Target, large ribosomal subunit protein uL22 from bacteria: MQAVARQSFVRITPRKMRVVADIVRGKTCNQALSMLRFVPKAASPFLAKAIKAAVASATQQSDDPKFDPDTLRVSEIRVDEGVKMKRMRPRARGRADIRRRRTSHLTVRVSNQ

Starting nanobody: EVQLVESGGGLVQPGGSLRLSCAASGFTSSFILMSWVRQAPGKGLEWIGRITSNGKINYNPSLQSLVTISRDNSKNTLYLQMNSLRAEDTATYYCARIGFYDDRLRRYWGQGTTVTVSS

Modelled complex:
């Protein structure tokens, strides 16, 4: 059994997201969620949300009465660069007037295979 | 404090019908899965059926014609309708709930309700 959850346009940079993703990749979903409670990073709640969504999706998709969501592992985390969000200003010279707000597309796959 | 409380069990004649209830209280988040399971005296657990949060229901094929699972979201209650009851349906009936609590996947059981079908 496997399932995927996606979160688009997360207002966390891909670099910051990947740092936290590396901590939990390959862990069981419960281990990952427990670890994320103690990782004080802005990315942590987004990863926890995606893992929970993927677990719920796997449970919804399964027809096996003996399926146990506790057997699911975080088999893949993919972090892609999303659209850059700008606060536009009509001035060309002021660096403080242009802000790039990088976003991430987060894909989490859970599997018990 | 979270609780699952089954009710509606009792003595019923063969051929009769009964509706069991499983009332959930104290849960701060939705379930992902709820199930009905039974245990006849001296036997192991038998899975009856389950429902997901999105309303997908699966039944044990051997019981499918005899049982119906439903829920009332306004009362946070799961139901098991049983029809054409037989002596072999005598058992303790339990509900189970799987969901996230404190960001952990957890499984909760009720205390059970006993159904006796008198032959």
């Amino acid at each position: 059994m496997q399932a995927v959850a996606r979160q688009s346009f997360v207002r966390i940079t891909p670099r910051k997201m990947r740092v936290v993703a590396d901590i939990v990749r390959g862990k069981t979903c419960n281990q990952a969620l427990s670890m994320l409670r103690f990782v004080p990073k802005a990315a942590s709640p987004f990863l926890a949300k995606a893992i929970k969504a993927a677990v719920a999706s796997a449970t919804q998709q399964s027809d096996d009465p003996k399926f146990d969501p506790d057997t699911l592992r975080v088999s893949e985390i993919r972090v892609d660069e999303g659209v850059k969000m700008k606060r536009m200003r009509p001035r060309a010279r002021g660096r403080a007037d242009i802000r790039r707000r990088r976003t991430s597309h987060l894909t989490v796959r859970v599997s018990n295979q | 404090e979270v609780q699952l409380v089954e009710s509606g069990g009792g003595l019923v004649q063969p051929g009769g019908s009964l509706r069991l209830s499983c009332a959930a209280s104290g849960f701060t988040s939705s379930f992902i899965l709820m199930s009905w399971v039974r245990q006849a005296p001296g036997k192991g657990l038998e899975w009856i059926g389950r429902i997901t949060s999105n309303g997908k229901i699966n039944y044990n094929p051997s019981l499918q014609s005899l049982v119906t699972i439903s829920r009332d979201n306004s009362k946070n209650t799961l139901y098991l309708q049983m029809n054409s009851l037989r002596a072999e349906d005598t058992a303790t009936y339990y509900c189970a709930r799987i969901g996230f609590y404190d960001d952990r996947l957890r499984r909760y059981w009720g205390q059970g309700t006993t159904v006796t079908v008198s032959s």

The site spans the target's helical residues Asn30 to Arg37 and Lys52 to Gln61, a loop from Ser62 to Asp68, and the following Pro69 and Asp70. Numbering is sequential along each chain, and residues belong to the binder unless marked as the target's. All structures and outcomes here come from computation, not experiment.

## Mutant 1

Problem: What does Leu33Gln in CDR1 do to the starting design?

Solution: It is predicted to destabilize the complex greatly. Leu33 rests against target Thr59, and the mutant cannot be placed reliably, perhaps because that nonpolar contact matters in this setting.

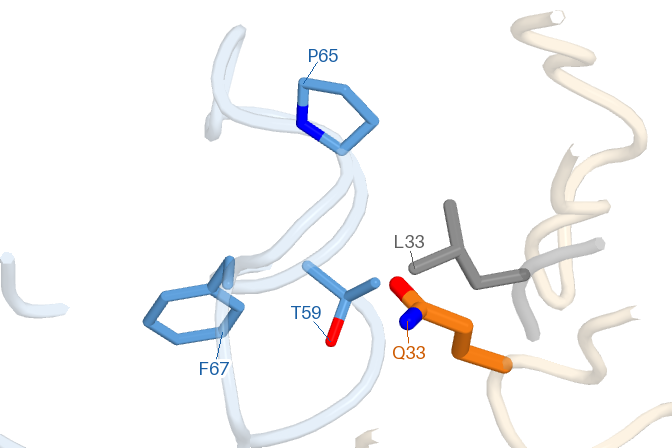
Leu33Gln near target Thr59, Pro65 and Phe67, with the old side chain gray, the new one orange and target residues blue. Only one of the repeated predictions is pictured each time, with dashes for its possible hydrogen bonds; a bond that most other predictions lack is treated as absent in the text.

## Mutant 2

Problem: How does the charge reversal Arg107Asp in CDR3 fare?

Solution: The modelled interaction gets much weaker. Arg107 forms a salt bridge with target Asp68, which aspartate would probably repel, though the mutant's placement is uncertain.

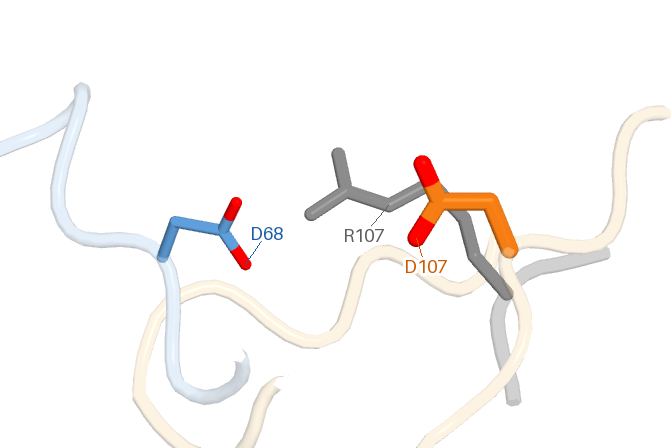
Arg107Asp, overlaid on the earlier pose, near target Asp68.

## Mutant 3

Problem: What follows from combining Asn54Tyr, Lys56Gln and Arg104Thr?

Solution: The set is computed to be very unfavorable. Originally, Asn54 touches target Gln60, Lys56 pairs with target Asp63, and Arg104 hydrogen-bonds to target Ser34. No dependable structure emerges, and no single replacement can be blamed.

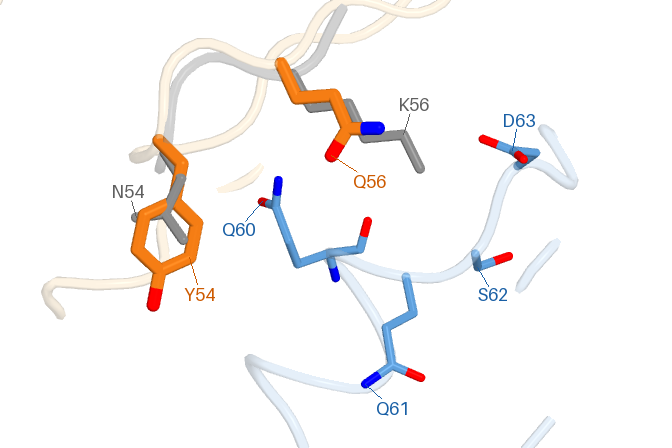
Lys56Gln and Asn54Tyr, overlaid on the earlier pose, near target Gln60 to Asp63.

## Mutant 4

Problem: What is the effect of Leu105Gln in CDR3?

Solution: The modelled interaction weakens. Leu105 lies against target Pro69 and Asp70, and its backbone hydrogen-bonds to target Asn30. A polar amide may suit the proline ring less, although the new contacts are unresolved.

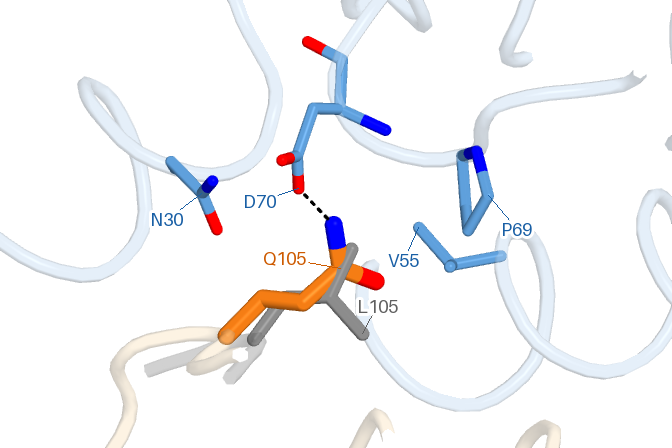
Leu105Gln among target Asn30, Val55, Pro69 and Asp70.

## Mutant 5

Problem: How do Leu33Ile, Thr52Asn and Asp103Glu act together?

Solution: They are predicted to destabilize the complex severely, leaving no clear binding mode. The original residues meet target Thr59, Gln60 and Lys52, respectively. Each replacement keeps its chemical class, so shape or reach may matter.

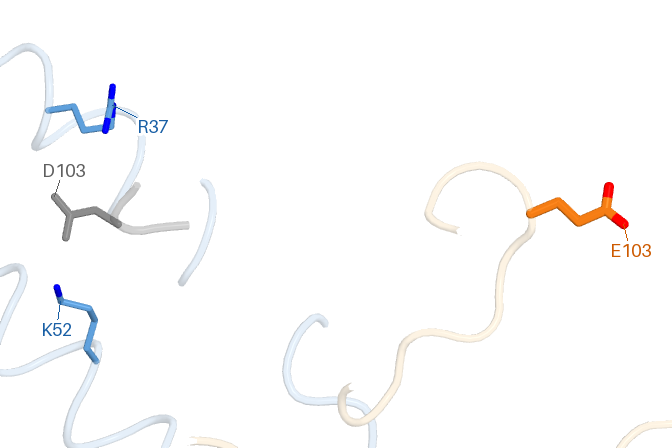
Asp103Glu, overlaid on the earlier pose, near target Arg37 and Lys52.

## Mutant 6

Problem: What happens with Asn54Thr in CDR2?

Solution: It is predicted to stabilize the complex and displaces the starting sequence as the best design so far. Asn54 leans on target Gln60, whereas threonine makes no lasting contact, so the contacts do not explain the gain.

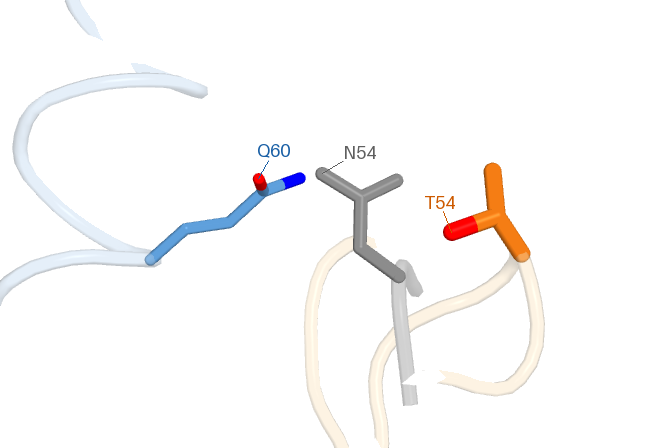
Asn54Thr beside target Gln60.

## Mutant 7

Problem: With Thr54 in place, what do Leu33Val, Ile98Met and Arg104Thr do?

Solution: The modelled interaction becomes far weaker. Leu33 and Ile98 both touch target Thr59 beforehand, while Arg104 grazes target Asn30. Reshaping the nonpolar pair may spoil its fit, but no trustworthy structure confirms this.

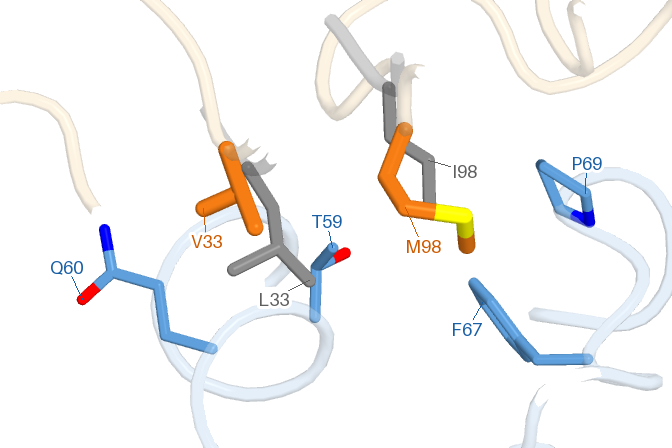
Ile98Met and Leu33Val, overlaid on the earlier pose, near target Thr59, Gln60, Phe67 and Pro69.

## Mutant 8

Problem: What comes of Leu33Gln and Met34Glu with the reversion Thr54Asn?

Solution: The modelled interaction gets stronger, and all three are carried forward in the best design so far. Gln33 keeps the contact with target Thr59 and adds a hydrogen bond, impossible for leucine's side chain, to the backbone of target Phe67. Asn54 again meets target Gln60.

Only Glu34 separates this sequence from mutant 1, so it makes the difference when Gln33 is present. It has no persistent target contact and may act indirectly, perhaps by positioning CDR1.

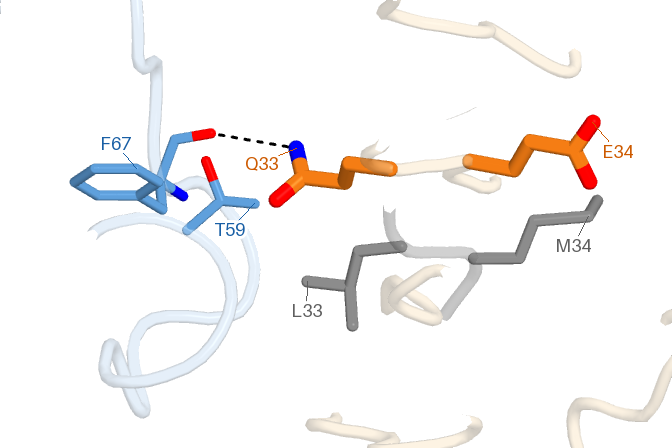
Leu33Gln and Met34Glu with target Thr59 and Phe67.

## Mutant 9

Problem: How does this design respond to Arg50His, Ile98Phe and Arg104Lys?

Solution: The combination is computed to be highly unfavorable, with no settled placement. Arg50 hydrogen-bonds to the target backbone at Thr59 and Ser62, which histidine may not reach. Disturbing Ile98 at target Pro69 or Arg104 at target Ser34 could also contribute.

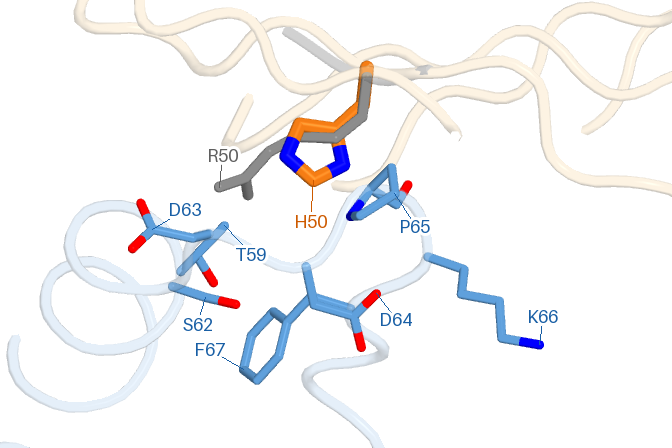
Arg50His, overlaid on the earlier pose, near target Thr59 and Ser62 to Phe67.

## Mutant 10

Problem: What does Ile32Ser do in CDR1?

Solution: It is predicted to destabilize the complex sharply. Ile32 brushes target Val55, Ala56, Thr59 and Pro69. Serine gains a hydrogen bond to target Thr59, but the binder shifts and Gln33 trades its bond to target Phe67 for others. Light nonpolar contact may help set the orientation.

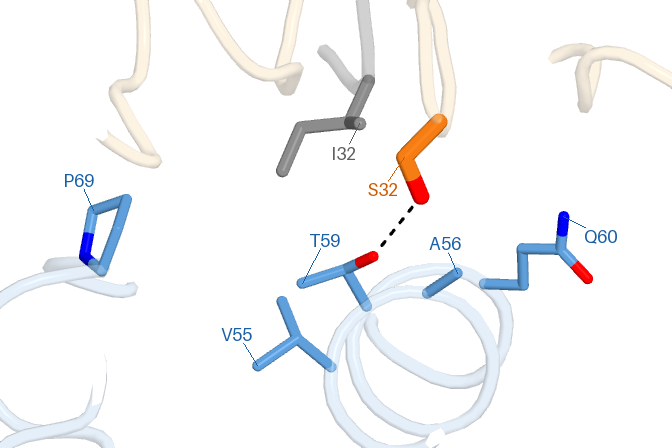
Ile32Ser among target Val55, Ala56, Thr59, Gln60 and Pro69.

## Mutant 11

Problem: Where do Arg50Lys, Lys56Arg and Arg107Asn lead?

Solution: The modelled interaction gets much weaker, and its geometry is uncertain. Arg50 and Lys56 bond to the target backbone, and Arg107 pairs with target Asp68. Altered hydrogen-bond geometry, the lost charge at 107, or both could be responsible.

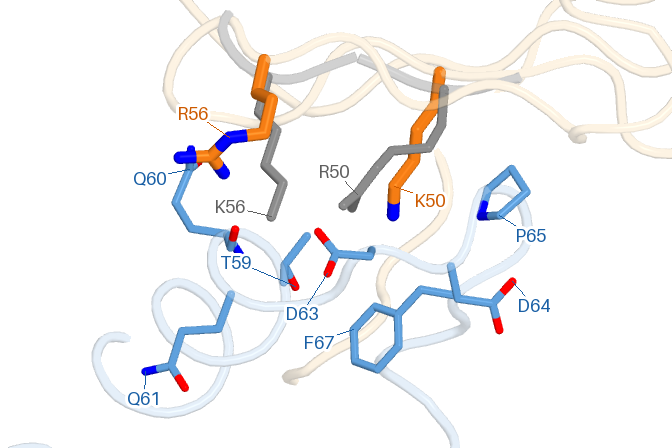
Lys56Arg and Arg50Lys, overlaid on the earlier pose, near target Thr59, Gln60, Gln61 and Asp63.

## Mutant 12

Problem: What results from Asp102Ser in CDR3?

Solution: It is computed to be unfavorable. Both residues only skim target Arg37, so the contacts offer little explanation. Aspartate may supply a longer-range attraction to that arginine.

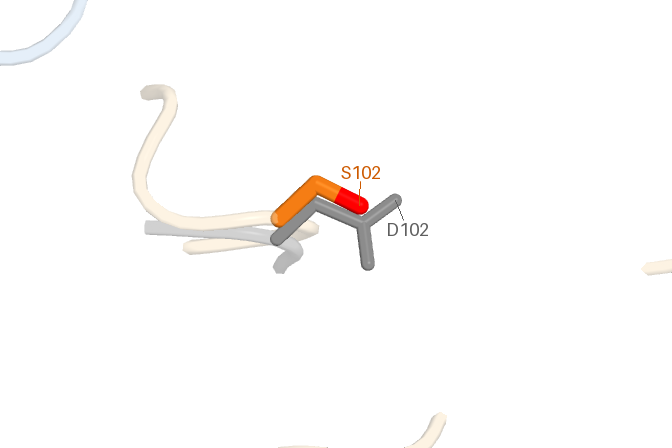
Asp102Ser, with no target residue close enough to draw.

## Mutant 13

Problem: How does Lys56His fare in CDR2?

Solution: The modelled interaction weakens greatly. Lys56 hydrogen-bonds to the backbone of target Gln60, Gln61 and Ser62 and forms a salt bridge with target Asp63. Histidine, shorter and mostly neutral, keeps none of this, and Thr52 loses its bond to target Gln60.

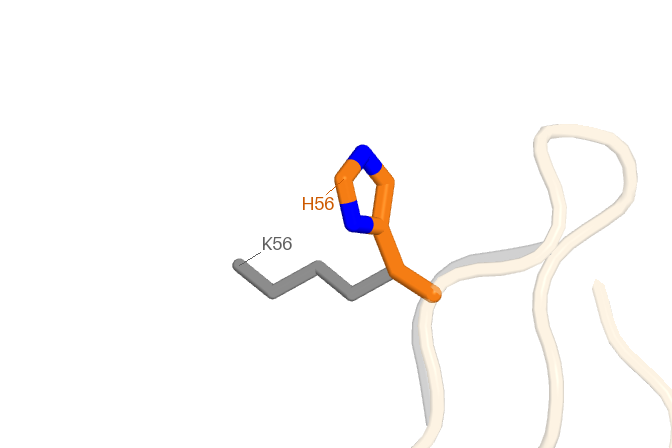
Lys56His, with the old binder overlaid on the new pose and no target residue close enough to draw.

## Mutant 14

Problem: What if Ile32Asp puts a charge in CDR1?

Solution: This is computed to be very unfavorable. Aspartate still grazes target Ala56 and Thr59, but no longer target Val55 or Pro69. As with serine, a polar group seems ill suited to this largely nonpolar patch.

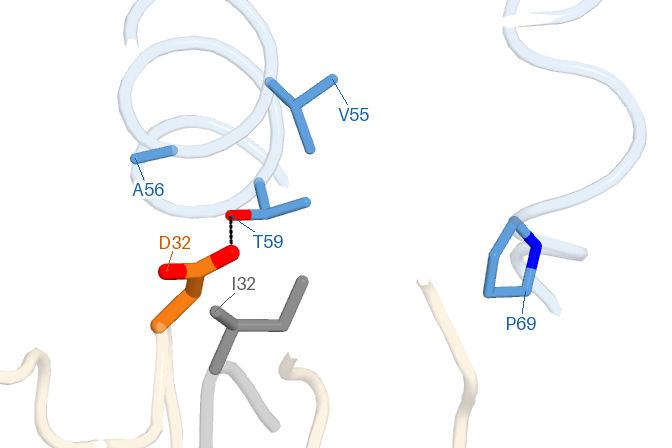
Ile32Asp with target Val55, Ala56, Thr59 and Pro69.

## Mutant 15

Problem: What does Lys56Arg do on its own?

Solution: It is predicted to destabilize the complex greatly. Lysine's backbone bonds and salt bridge disappear, as does the bond from Thr52 to target Gln60. Positive charge seems insufficient, and lysine's compact tip probably fits where arginine's broad one cannot.

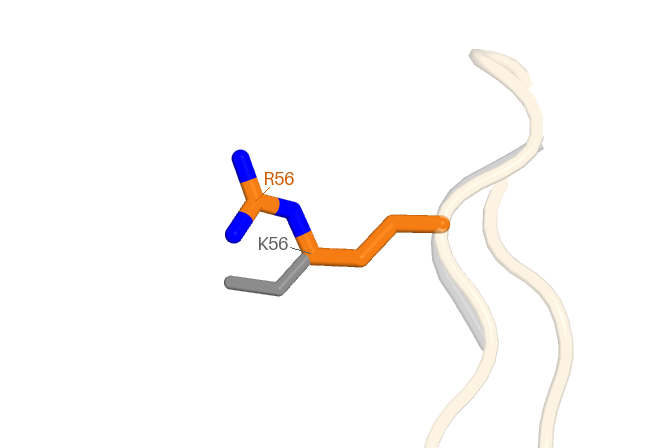
Lys56Arg, with the old binder overlaid on the new pose and no target residue within drawing range.

## Mutant 16

Problem: What changes with Phe100Trp in CDR3?

Solution: The modelled interaction gets weaker. Both rings sit against target Leu33, Lys52 and Val55, but the binder's Gln33, Thr52 and Leu105 lose packing elsewhere. The larger ring may nudge the interface out of register.

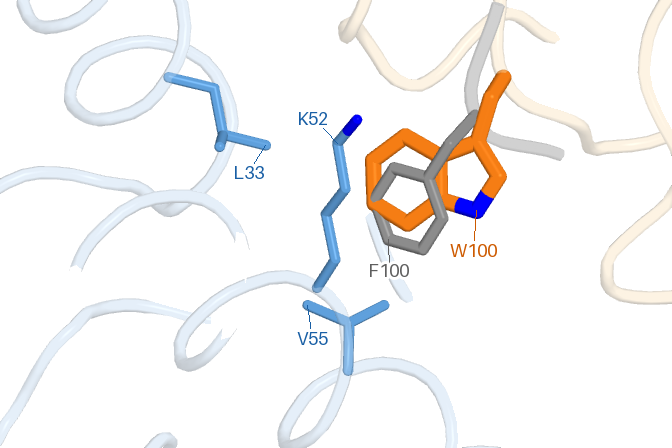
Phe100Trp against target Leu33, Lys52 and Val55.

## Mutant 17

Problem: How do Asn58Phe, Ile98Leu and Arg107Thr play out?

Solution: Together they are computed to be strongly unfavorable. Phe58 packs along the target but lacks asparagine's bond to the backbone of target Asp63. Leu98 still touches target Pro69, while Thr107 loses the salt bridge to target Asp68. The polar losses are plausible causes, though neither is isolated.

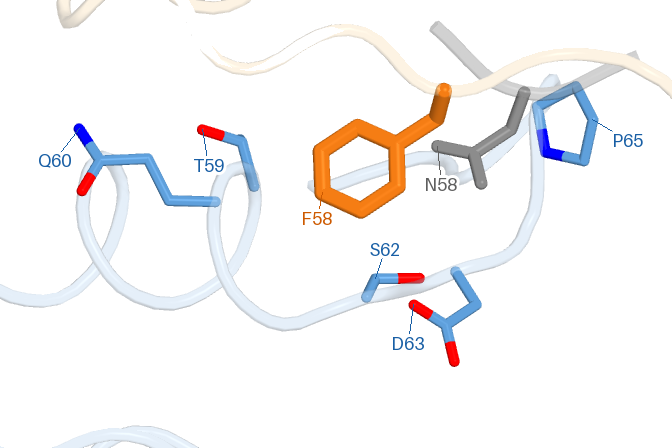
Asn58Phe near target Thr59, Gln60, Ser62, Asp63 and Pro65.

## Mutant 18

Problem: What about Glu34Met, Thr52Ile and Tyr101Val?

Solution: They are predicted to destabilize the complex. Ile52 lacks threonine's hydrogen bond to target Gln60, the binder moves, and Gln33 loses its contacts with target Thr59 and Phe67. Positions 34 and 101 have no stable target contact before or after, but may contribute indirectly.

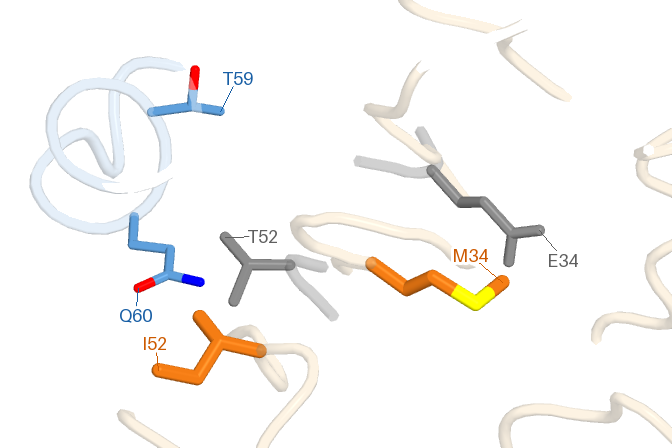
Thr52Ile and Glu34Met with target Thr59 and Gln60.

## Mutant 19

Problem: What does the added hydroxyl of Phe100Tyr do?

Solution: It is computed to be unfavorable. The ring keeps target Leu33 and Lys52 but loses target Val55, and the binder's Gln33 and Thr52 also lose contacts. As with tryptophan, extra bulk may disturb the fit.

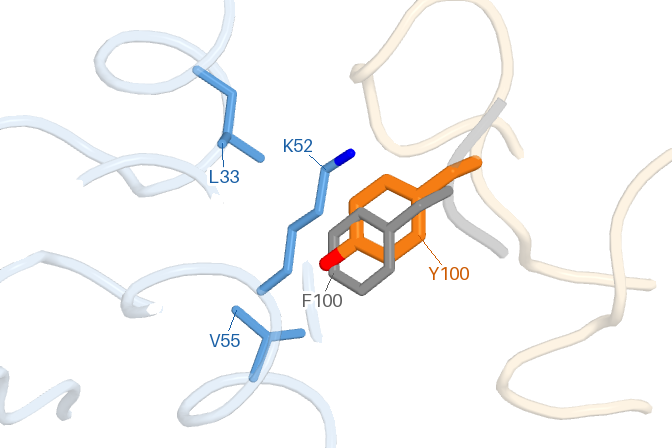
Phe100Tyr with target Leu33, Lys52 and Val55.

## What the target wants

The best design overall is mutant 8. It differs from the start by Leu33Gln and Met34Glu, and its modelled interaction is much stronger.

Final nanobody: EVQLVESGGGLVQPGGSLRLSCAASGFTSSFIQESWVRQAPGKGLEWIGRITSNGKINYNPSLQSLVTISRDNSKNTLYLQMNSLRAEDTATYYCARIGFYDDRLRRYWGQGTTVTVSS

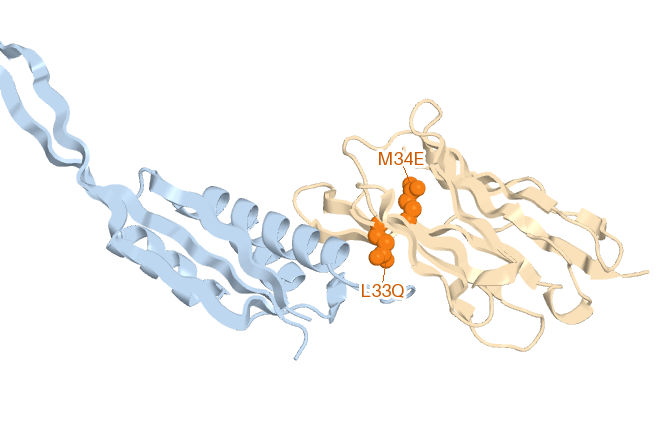
The whole final complex, with the target pale blue, the binder pale orange and side chains that differ from the start as orange spheres.

The predictions favor precisely placed hydrogen-bond donors along the target's backbone from Thr59 to Phe67. The binder supplies Arg50, Lys56, Asn58 and Gln33, the last favored only alongside Glu34, while Thr52 bonds to target Gln60. They also favor complementary charges, with Lys56 at target Asp63, Arg107 at target Asp68, Asp103 at target Lys52 and Asp102 near target Arg37.

For the nonpolar surfaces, the predictions favor keeping Ile32, Phe100 and Leu105, with Ile98 also resting on target Pro69. They argue against polar residues at 32 or 105, larger rings at 100, an acid at 107, and histidine or even arginine in place of Lys56.